# A nanobody against YceI, side chain by side chain

The surface to picture has two parts: a loop bearing an exposed tryptophan, and a nearby helix that mixes arginines with aromatic rings. It belongs to YceI, a polyisoprenoid-binding protein from Xanthomonadaceae, and our binder is a nanobody that covers it. Every structure and binding effect here is a model's prediction, and experiments might tell a different story.

Target sequence: MRAIANGWWLSIILCLLAMASARAAQIDTVHSRLGFSLQTRWGQRLEGRFPQYEGEIVELGDGRHRVQLRLAAGAVEIEDSERYSRFARGPRFFDAGQFPTIEFISEPYEPSLLQNGGTLGGRVTIRGVTRREVFTIAPTTCERPARDCDVVAQGSVRRENYGITGFGLAIHNRVHFYLNVRVRDGQQA

Starting nanobody: EVQLVESGGGLVQAGGSLRLSCAASGRTFSIATMGWFRQAPGKERTFVARINWSSGSTYYADSVKGRFTISRDNAKNTVYLQMNSLKPEDTAIYYCAALADPGPDFLLEYWGQGTQVTVSS

Modelled complex:
Amino acid sequence: MRAIANGWWLSIILCLLAMASARAAQIDTVHSRLGFSLQTRWGQRLEGRFPQYEGEIVELGDGRHRVQLRLAAGAVEIEDSERYSRFARGPRFFDAGQFPTIEFISEPYEPSLLQNGGTLGGRVTIRGVTRREVFTIAPTTCERPARDCDVVAQGSVRRENYGITGFGLAIHNRVHFYLNVRVRDGQQA
Amino acid sequence: EVQLVESGGGLVQAGGSLRLSCAASGRTFSIATMGWFRQAPGKERTFVARINWSSGSTYYADSVKGRFTISRDNAKNTVYLQMNSLKPEDTAIYYCAALADPGPDFLLEYWGQGTQVTVSS
Repeated sequence: MRAIANGWWLSIILCLLAMASARAAQIDTVHSRLGFSLQTRWGQRLEGRFPQYEGEIVELGDGRHRVQLRLAAGAVEIEDSERYSRFARGPRFFDAGQFPTIEFISEPYEPSLLQNGGTLGGRVTIRGVTRREVFTIAPTTCERPARDCDVVAQGSVRRENYGITGFGLAIHNRVHFYLNVRVRDGQQA
Repeated sequence: EVQLVESGGGLVQAGGSLRLSCAASGRTFSIATMGWFRQAPGKERTFVARINWSSGSTYYADSVKGRFTISRDNAKNTVYLQMNSLKPEDTAIYYCAALADPGPDFLLEYWGQGTQVTVSS
């Protein structure tokens, strides 16, 4: 009795997985930065970041791309303030215990957007609430955006639109995001 | 729970001065910051000044820098706002506020009922 069928089935599965992965570029979490700023109602500017996240830029079948980001809400940090960091993770803000992931899924975009700049819409999910938001992509002259230089993106959201409305919060409604994004150069240098 | 009571408001001529007081009572041991806000008719409430309760560090809105001074008396749980060189645009209800941190997981904001300041030209 021969076990020949087991060997080549595993080879087929590995080939299919390899071909699928060639259509996505992983976000480089070492060389990227996902930051935000808040203004308190008390006149402070607070700087925050998401140190733990994952993401990818996916090539679609029609030549357009989509970016997907998943941020660990429970890892959010406010610079120089453990108390504001705890508040941001807590039930009156991100509520990371119940909603551990903040997500962005872009609308399809032409790859030239990263070169020419413009706007990028997508779905943002915070506290289990999904809203369409628009971000601005800065233009660049570098040859390969995200590989040779940072892709610079900015946008703002109203936290009240996501159910972050707690009375007694010392924070203004707008949260300003700023992102410097690189991808891992899996096969390119 | 923290209660805040403002006093010292009133009517004053442009160029004049007023001093506001705000006394805190209740669970005051948790106060981290005290401050002043103001709300002009038909406008949103805006920040004026704050003082860090432990360090005494102060911060001011740009519109009042050099004219207003915030200070504290920790023994009386009282914050003051000295307002000099008053302008008609300083006319507002002035609110005392406290930011309390009673435990590791949250911040709480307390407000006074407000005191009217009217600056006539």

Residues are numbered sequentially along each chain, with no antibody numbering scheme. At the start, the nanobody surrounds target Trp42 with Thr33, Phe37, Phe47, Arg50, Ala97, Leu99 and Glu109, while its CDR3 loop reaches target Arg83 and Tyr84 on the helix. Each design is built on, and compared with, the best so far, which we call the incumbent.

## CDR3 beside the helix

We begin with F106G, which is predicted to boost binding. The binder's Phe106, in CDR3, only grazes target Phe87, and glycine does the same. The contacts therefore don't explain the gain, though shedding a bulky, little-used ring may let the loop settle more comfortably. This design becomes the incumbent.

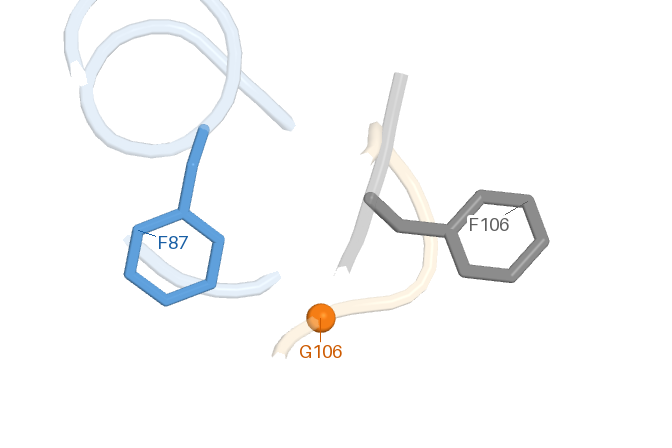
F106G beside target Phe87, with the old side chain in gray, the new one in orange and target residues in blue. Dashes in these pictures mark polar contacts in a single prediction; the text goes by what most predictions agree on, which may be fewer bonds.

## Around the tryptophan loop

Pairing G35Q with Y59R is predicted to diminish binding sharply. In the incumbent, Gly35 of CDR1 brushes target Trp42, and Tyr59 of CDR2 rests on target Gly43. The variant has no reliable pose, so we cannot read its contacts. Glutamine might crowd the tryptophan, or arginine might replace a flat ring poorly; the pair doesn't tell us which.

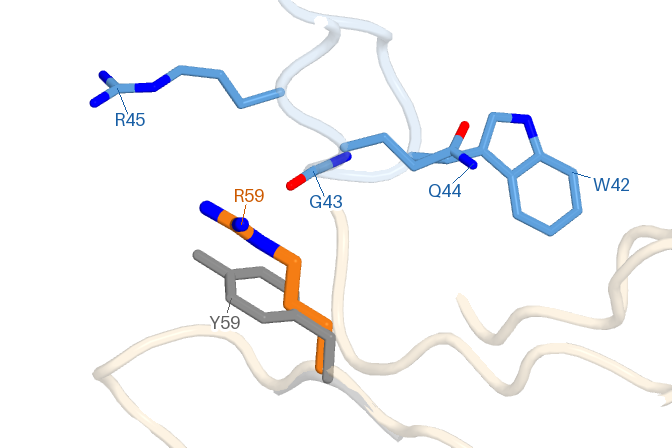
Y59R laid onto the earlier design's pose, near target Trp42, Gly43, Gln44 and Arg45.

R50L, on its own, is predicted to diminish binding greatly. The binder's Arg50, in CDR2, lies against target Trp42 and Gln44 and hydrogen-bonds to the Trp42 backbone. Leucine is shorter and has no side-chain donor, which plausibly explains why the model cannot place this variant with confidence.

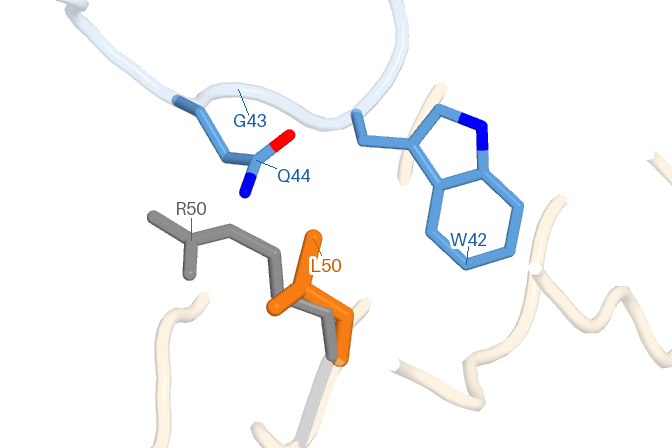
R50L laid onto the earlier design's pose, with target Trp42, Gly43 and Gln44.

Next, R50H with Y59I is predicted to diminish binding steeply, and the pose is uncertain. Histidine can donate a hydrogen bond, but may not reach the target backbone as arginine does. Isoleucine also removes the ring that covers target Gly43, so either substitution could be responsible.

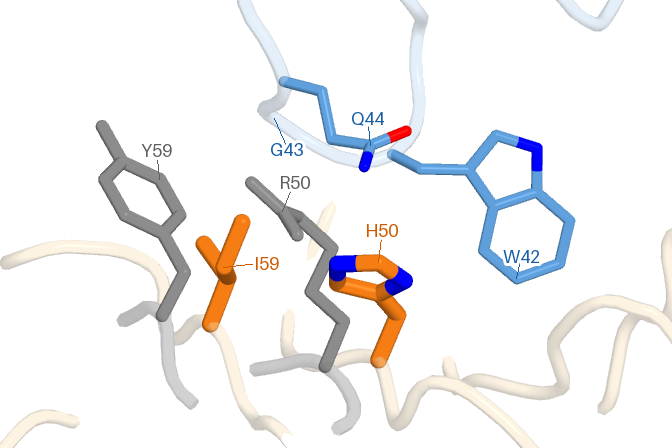
R50H and Y59I near target Trp42, Gly43 and Gln44.

The combination of Y59T and L99W is predicted to diminish binding. The binder's Leu99, in CDR3, sits against target Trp42, where a second tryptophan may be too large. Threonine, meanwhile, offers target Gly43 less surface than tyrosine. With no dependable pose, both explanations remain conjecture.

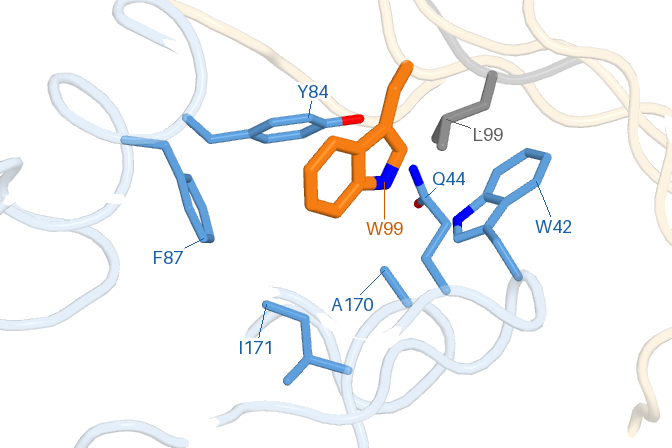
L99W among target Trp42, Gln44, Tyr84, Phe87, Ala170 and Ile171.

What about R50F alone? It is predicted to diminish binding, with no clear placement on the target. A phenyl ring could in principle stack on target Trp42, but it cannot make the hydrogen bond to its backbone. Taken together, the replacements at binder position 50 suggest a need for arginine's length and charged, bond-donating tip.

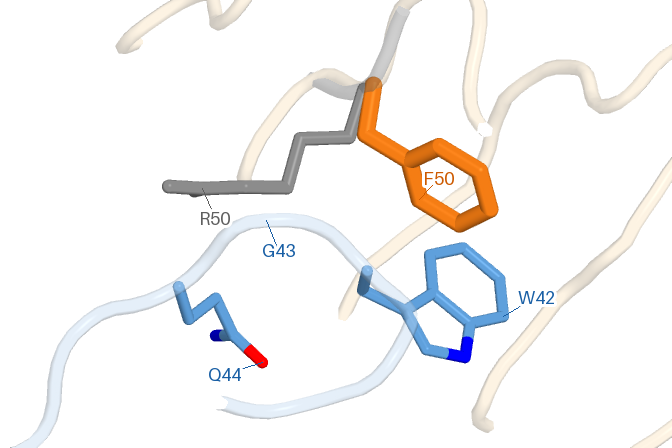
R50F laid onto the earlier design's pose, beside target Trp42, Gly43 and Gln44.

## Along CDR3, with CDR2 alongside

A design carrying Y59S, A97S and D101P is predicted to diminish binding. The binder's Ala97 touches target Trp42, and its Asp101 forms a salt bridge with target Arg83. Serine makes the first site more polar, proline removes the charge from the second, and the ring over target Gly43 goes too. The pose is unresolved, and we cannot apportion the loss.

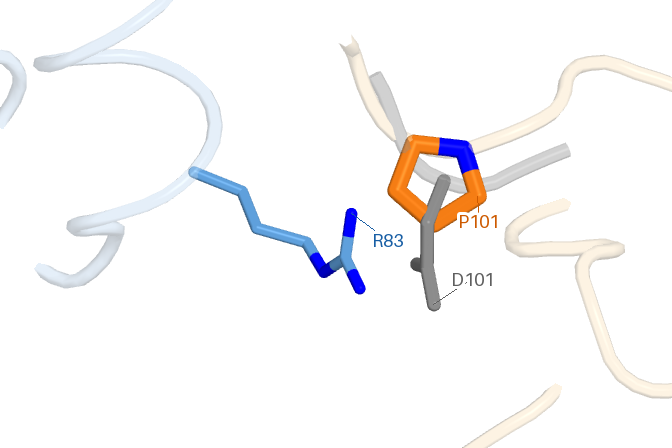
D101P beside target Arg83.

Y59Q together with G103N is predicted to diminish binding, again without a trustworthy pose. The binder's Gly103, in CDR3, has no lasting target contact in the incumbent. Asparagine might restrict the loop, but the loss of tyrosine over target Gly43 could equally be the cause.

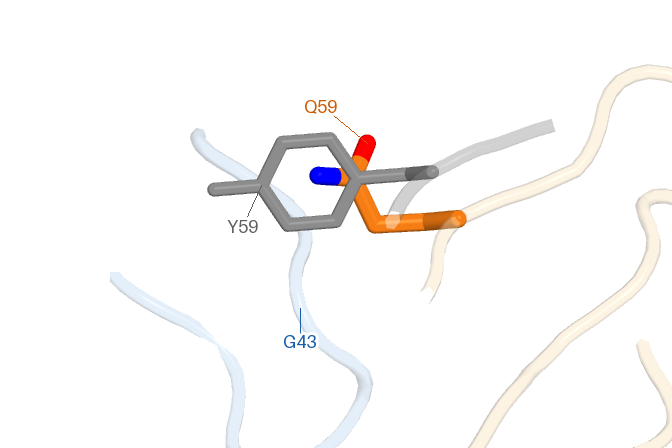
Y59Q beside target Gly43.

G103S is predicted to leave binding essentially unchanged. The new serine skims target Phe87, and the binder's Leu107 comes to rest on that same ring. A small side chain seems tolerable here, but the extra contact brings no evident benefit, so the incumbent keeps its glycine.

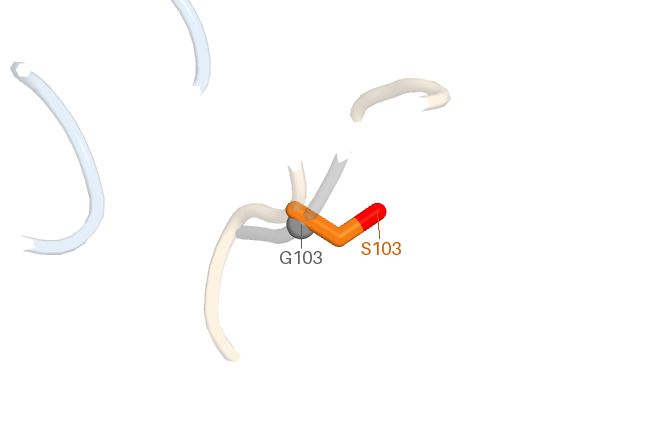
G103S, with no target residue close enough to be drawn.

The single substitution L99F is predicted to diminish binding severely. Leucine fits against target Trp42, whereas the phenylalanine variant finds no convincing pose. Both side chains are hydrophobic, so shape is the likely issue: a broad, rigid ring may not suit the space.

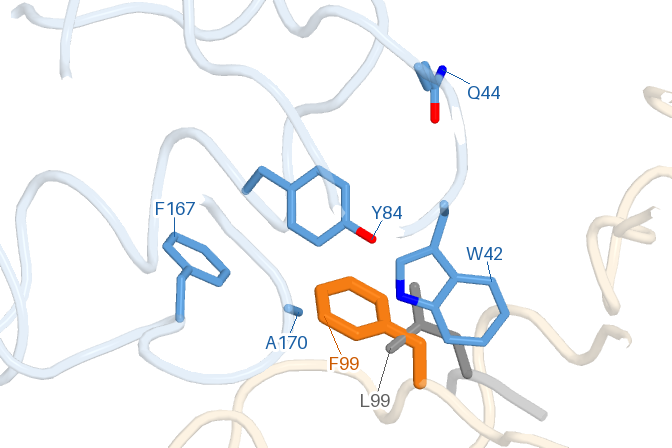
L99F among target Trp42, Gln44, Tyr84, Phe167 and Ala170.

With E109I, the substitution is predicted to diminish binding by a wide margin. The binder's Glu109, near the end of CDR3, hydrogen-bonds to target Trp42 and leans on target Ala170. Isoleucine has no side-chain acceptor, and its variant cannot be placed reliably. The tryptophan appears to need a polar partner as well as greasy neighbors.

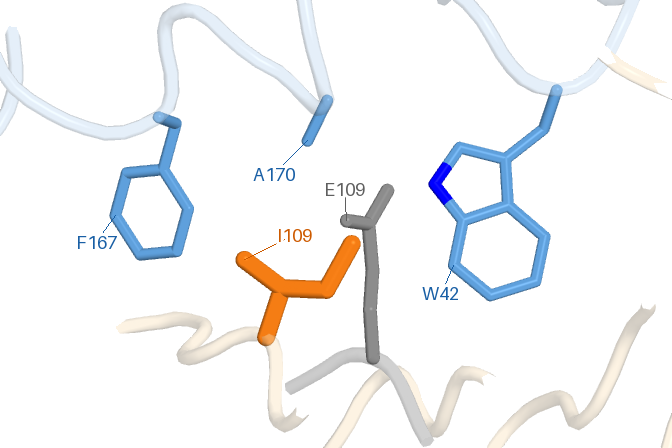
E109I near target Trp42, Phe167 and Ala170.

Introducing Y59D and G106D is predicted to diminish binding. One carboxylate replaces the ring on target Gly43, and the other replaces the flexible glycine near target Phe87. Neither neighbor offers a complementary charge, though the pose is too doubtful to confirm that reasoning. We stay with the F106G incumbent.

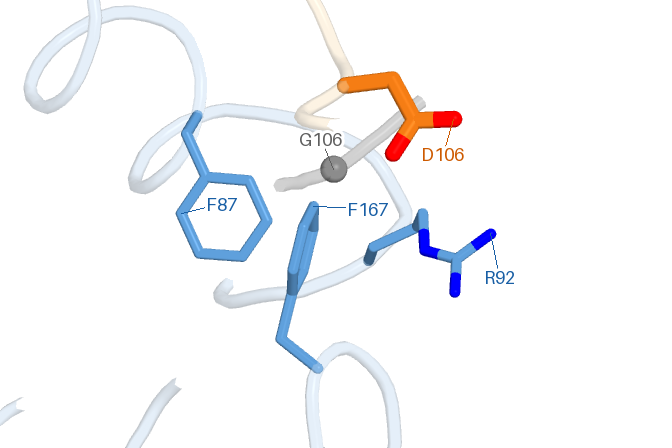
G106D near target Phe87, Arg92 and Phe167.

## CDR1 and CDR3 at the rim

F29S combined with L108T is predicted to boost binding. Neither binder position, 29 in CDR1 or 108 in CDR3, holds a steady target contact before or after. The binder's Leu107 does gain contact with target Phe87, but that also happens with G103S, to no advantage. The contacts leave this result unexplained; smaller polar residues may influence the loops indirectly. Both substitutions pass into the new incumbent.

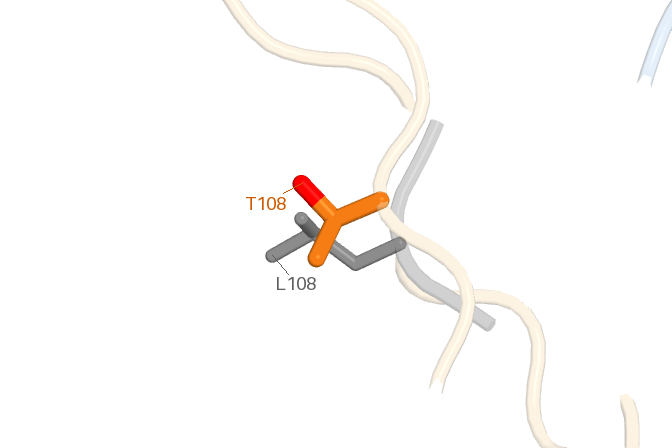
L108T, with no target residue near enough to appear.

The trio A32V, P102S and L107I is predicted to boost binding greatly. In the binder's CDR1, Val32 reaches target Arg83, where alanine has no stable contact. In CDR3, Pro102 lies against target Arg83 and Tyr84, whereas Ser102 only brushes target Arg92. The binder's Ile107 retains leucine's contact with target Tyr84, trades target Phe87 and Ile171 for Leu169, and hydrogen-bonds through its own backbone to target Arg92.

The effects spread further. The binder's Asp101 adds a salt bridge to target Arg86, its Gly103 backbone bonds to that same arginine, and its Glu109 now touches target Leu169. It looks as though CDR3 reseats itself to engage the arginines, perhaps helped by losing a rigid proline. No substitution can take the credit alone, and all three join the incumbent.

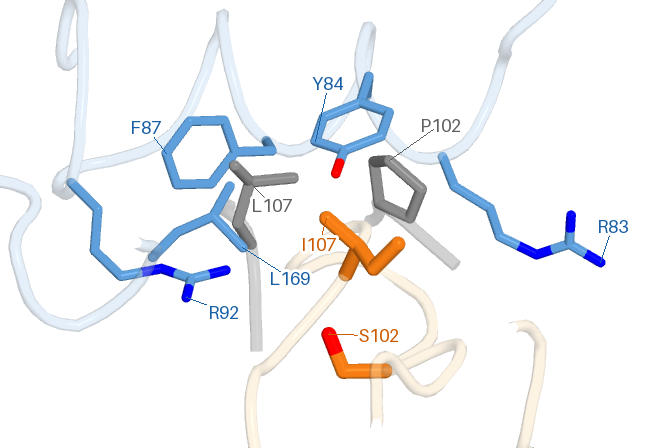
L107I and P102S with target Arg83, Tyr84, Phe87, Arg92 and Leu169, the old binder laid onto the new pose.

On this background, L99F is predicted to diminish binding drastically. This time we can inspect a pose. The ring keeps leucine's contact with target Trp42 and extends to target Arg83 and Tyr84. The binder's Asp105 gains contact with target Phe87 and a salt bridge to target Arg92, but loses its backbone hydrogen bond to that arginine. Likewise, the binder's Gly103 loses its bond to target Arg86, and its Ile107 leaves target Leu169 for Arg83. The larger ring probably displaces CDR3, and the new contacts don't compensate. The incumbent keeps leucine.

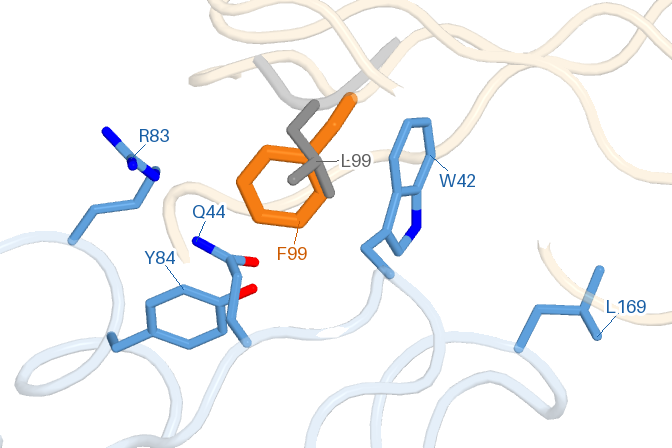
L99F among target Trp42, Gln44, Arg83, Tyr84 and Leu169.

## The whole interface

The best design overall carries F29S, A32V, P102S, F106G, L107I and L108T. It is predicted to bind far better than the starting nanobody, with moderate confidence in the modelled interface.

Its sequence: EVQLVESGGGLVQAGGSLRLSCAASGRTSSIVTMGWFRQAPGKERTFVARINWSSGSTYYADSVKGRFTISRDNAKNTVYLQMNSLKPEDTAIYYCAALADSGPDGITEYWGQGTQVTVSS

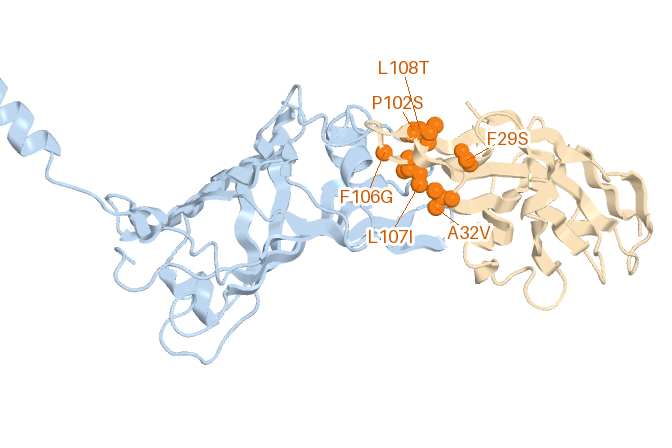
The whole final complex, with the target pale blue, the binder pale orange and side chains that differ from the start as orange spheres.

So what does this target want? The predictions favor enclosing its Trp42 with the binder's Thr33, Phe37, Phe47, Ala97 and Leu99, while Arg50 and Glu109 supply hydrogen bonds. They favor keeping the binder's Tyr59 over target Gly43, although that position is never changed alone.

Around the helix, they favor acids and available backbone oxygens facing the target's arginines. The binder's Asp101 pairs with target Arg83 and Arg86, and the backbone at binder positions 103, 105 and 107 engages target Arg86 or Arg92. The framework's Glu44 similarly pairs with target Arg41. Glycine at binder position 106 is favored, as are Val32, Ser102 and Ile107 as a set, with the branched side chains against target Arg83, Tyr84 and Leu169.

The predictions argue against an aromatic ring at binder position 99, against hydrophobic replacements for its Arg50 or Glu109, and against adding contacts at the expense of CDR3's backbone hydrogen bonds.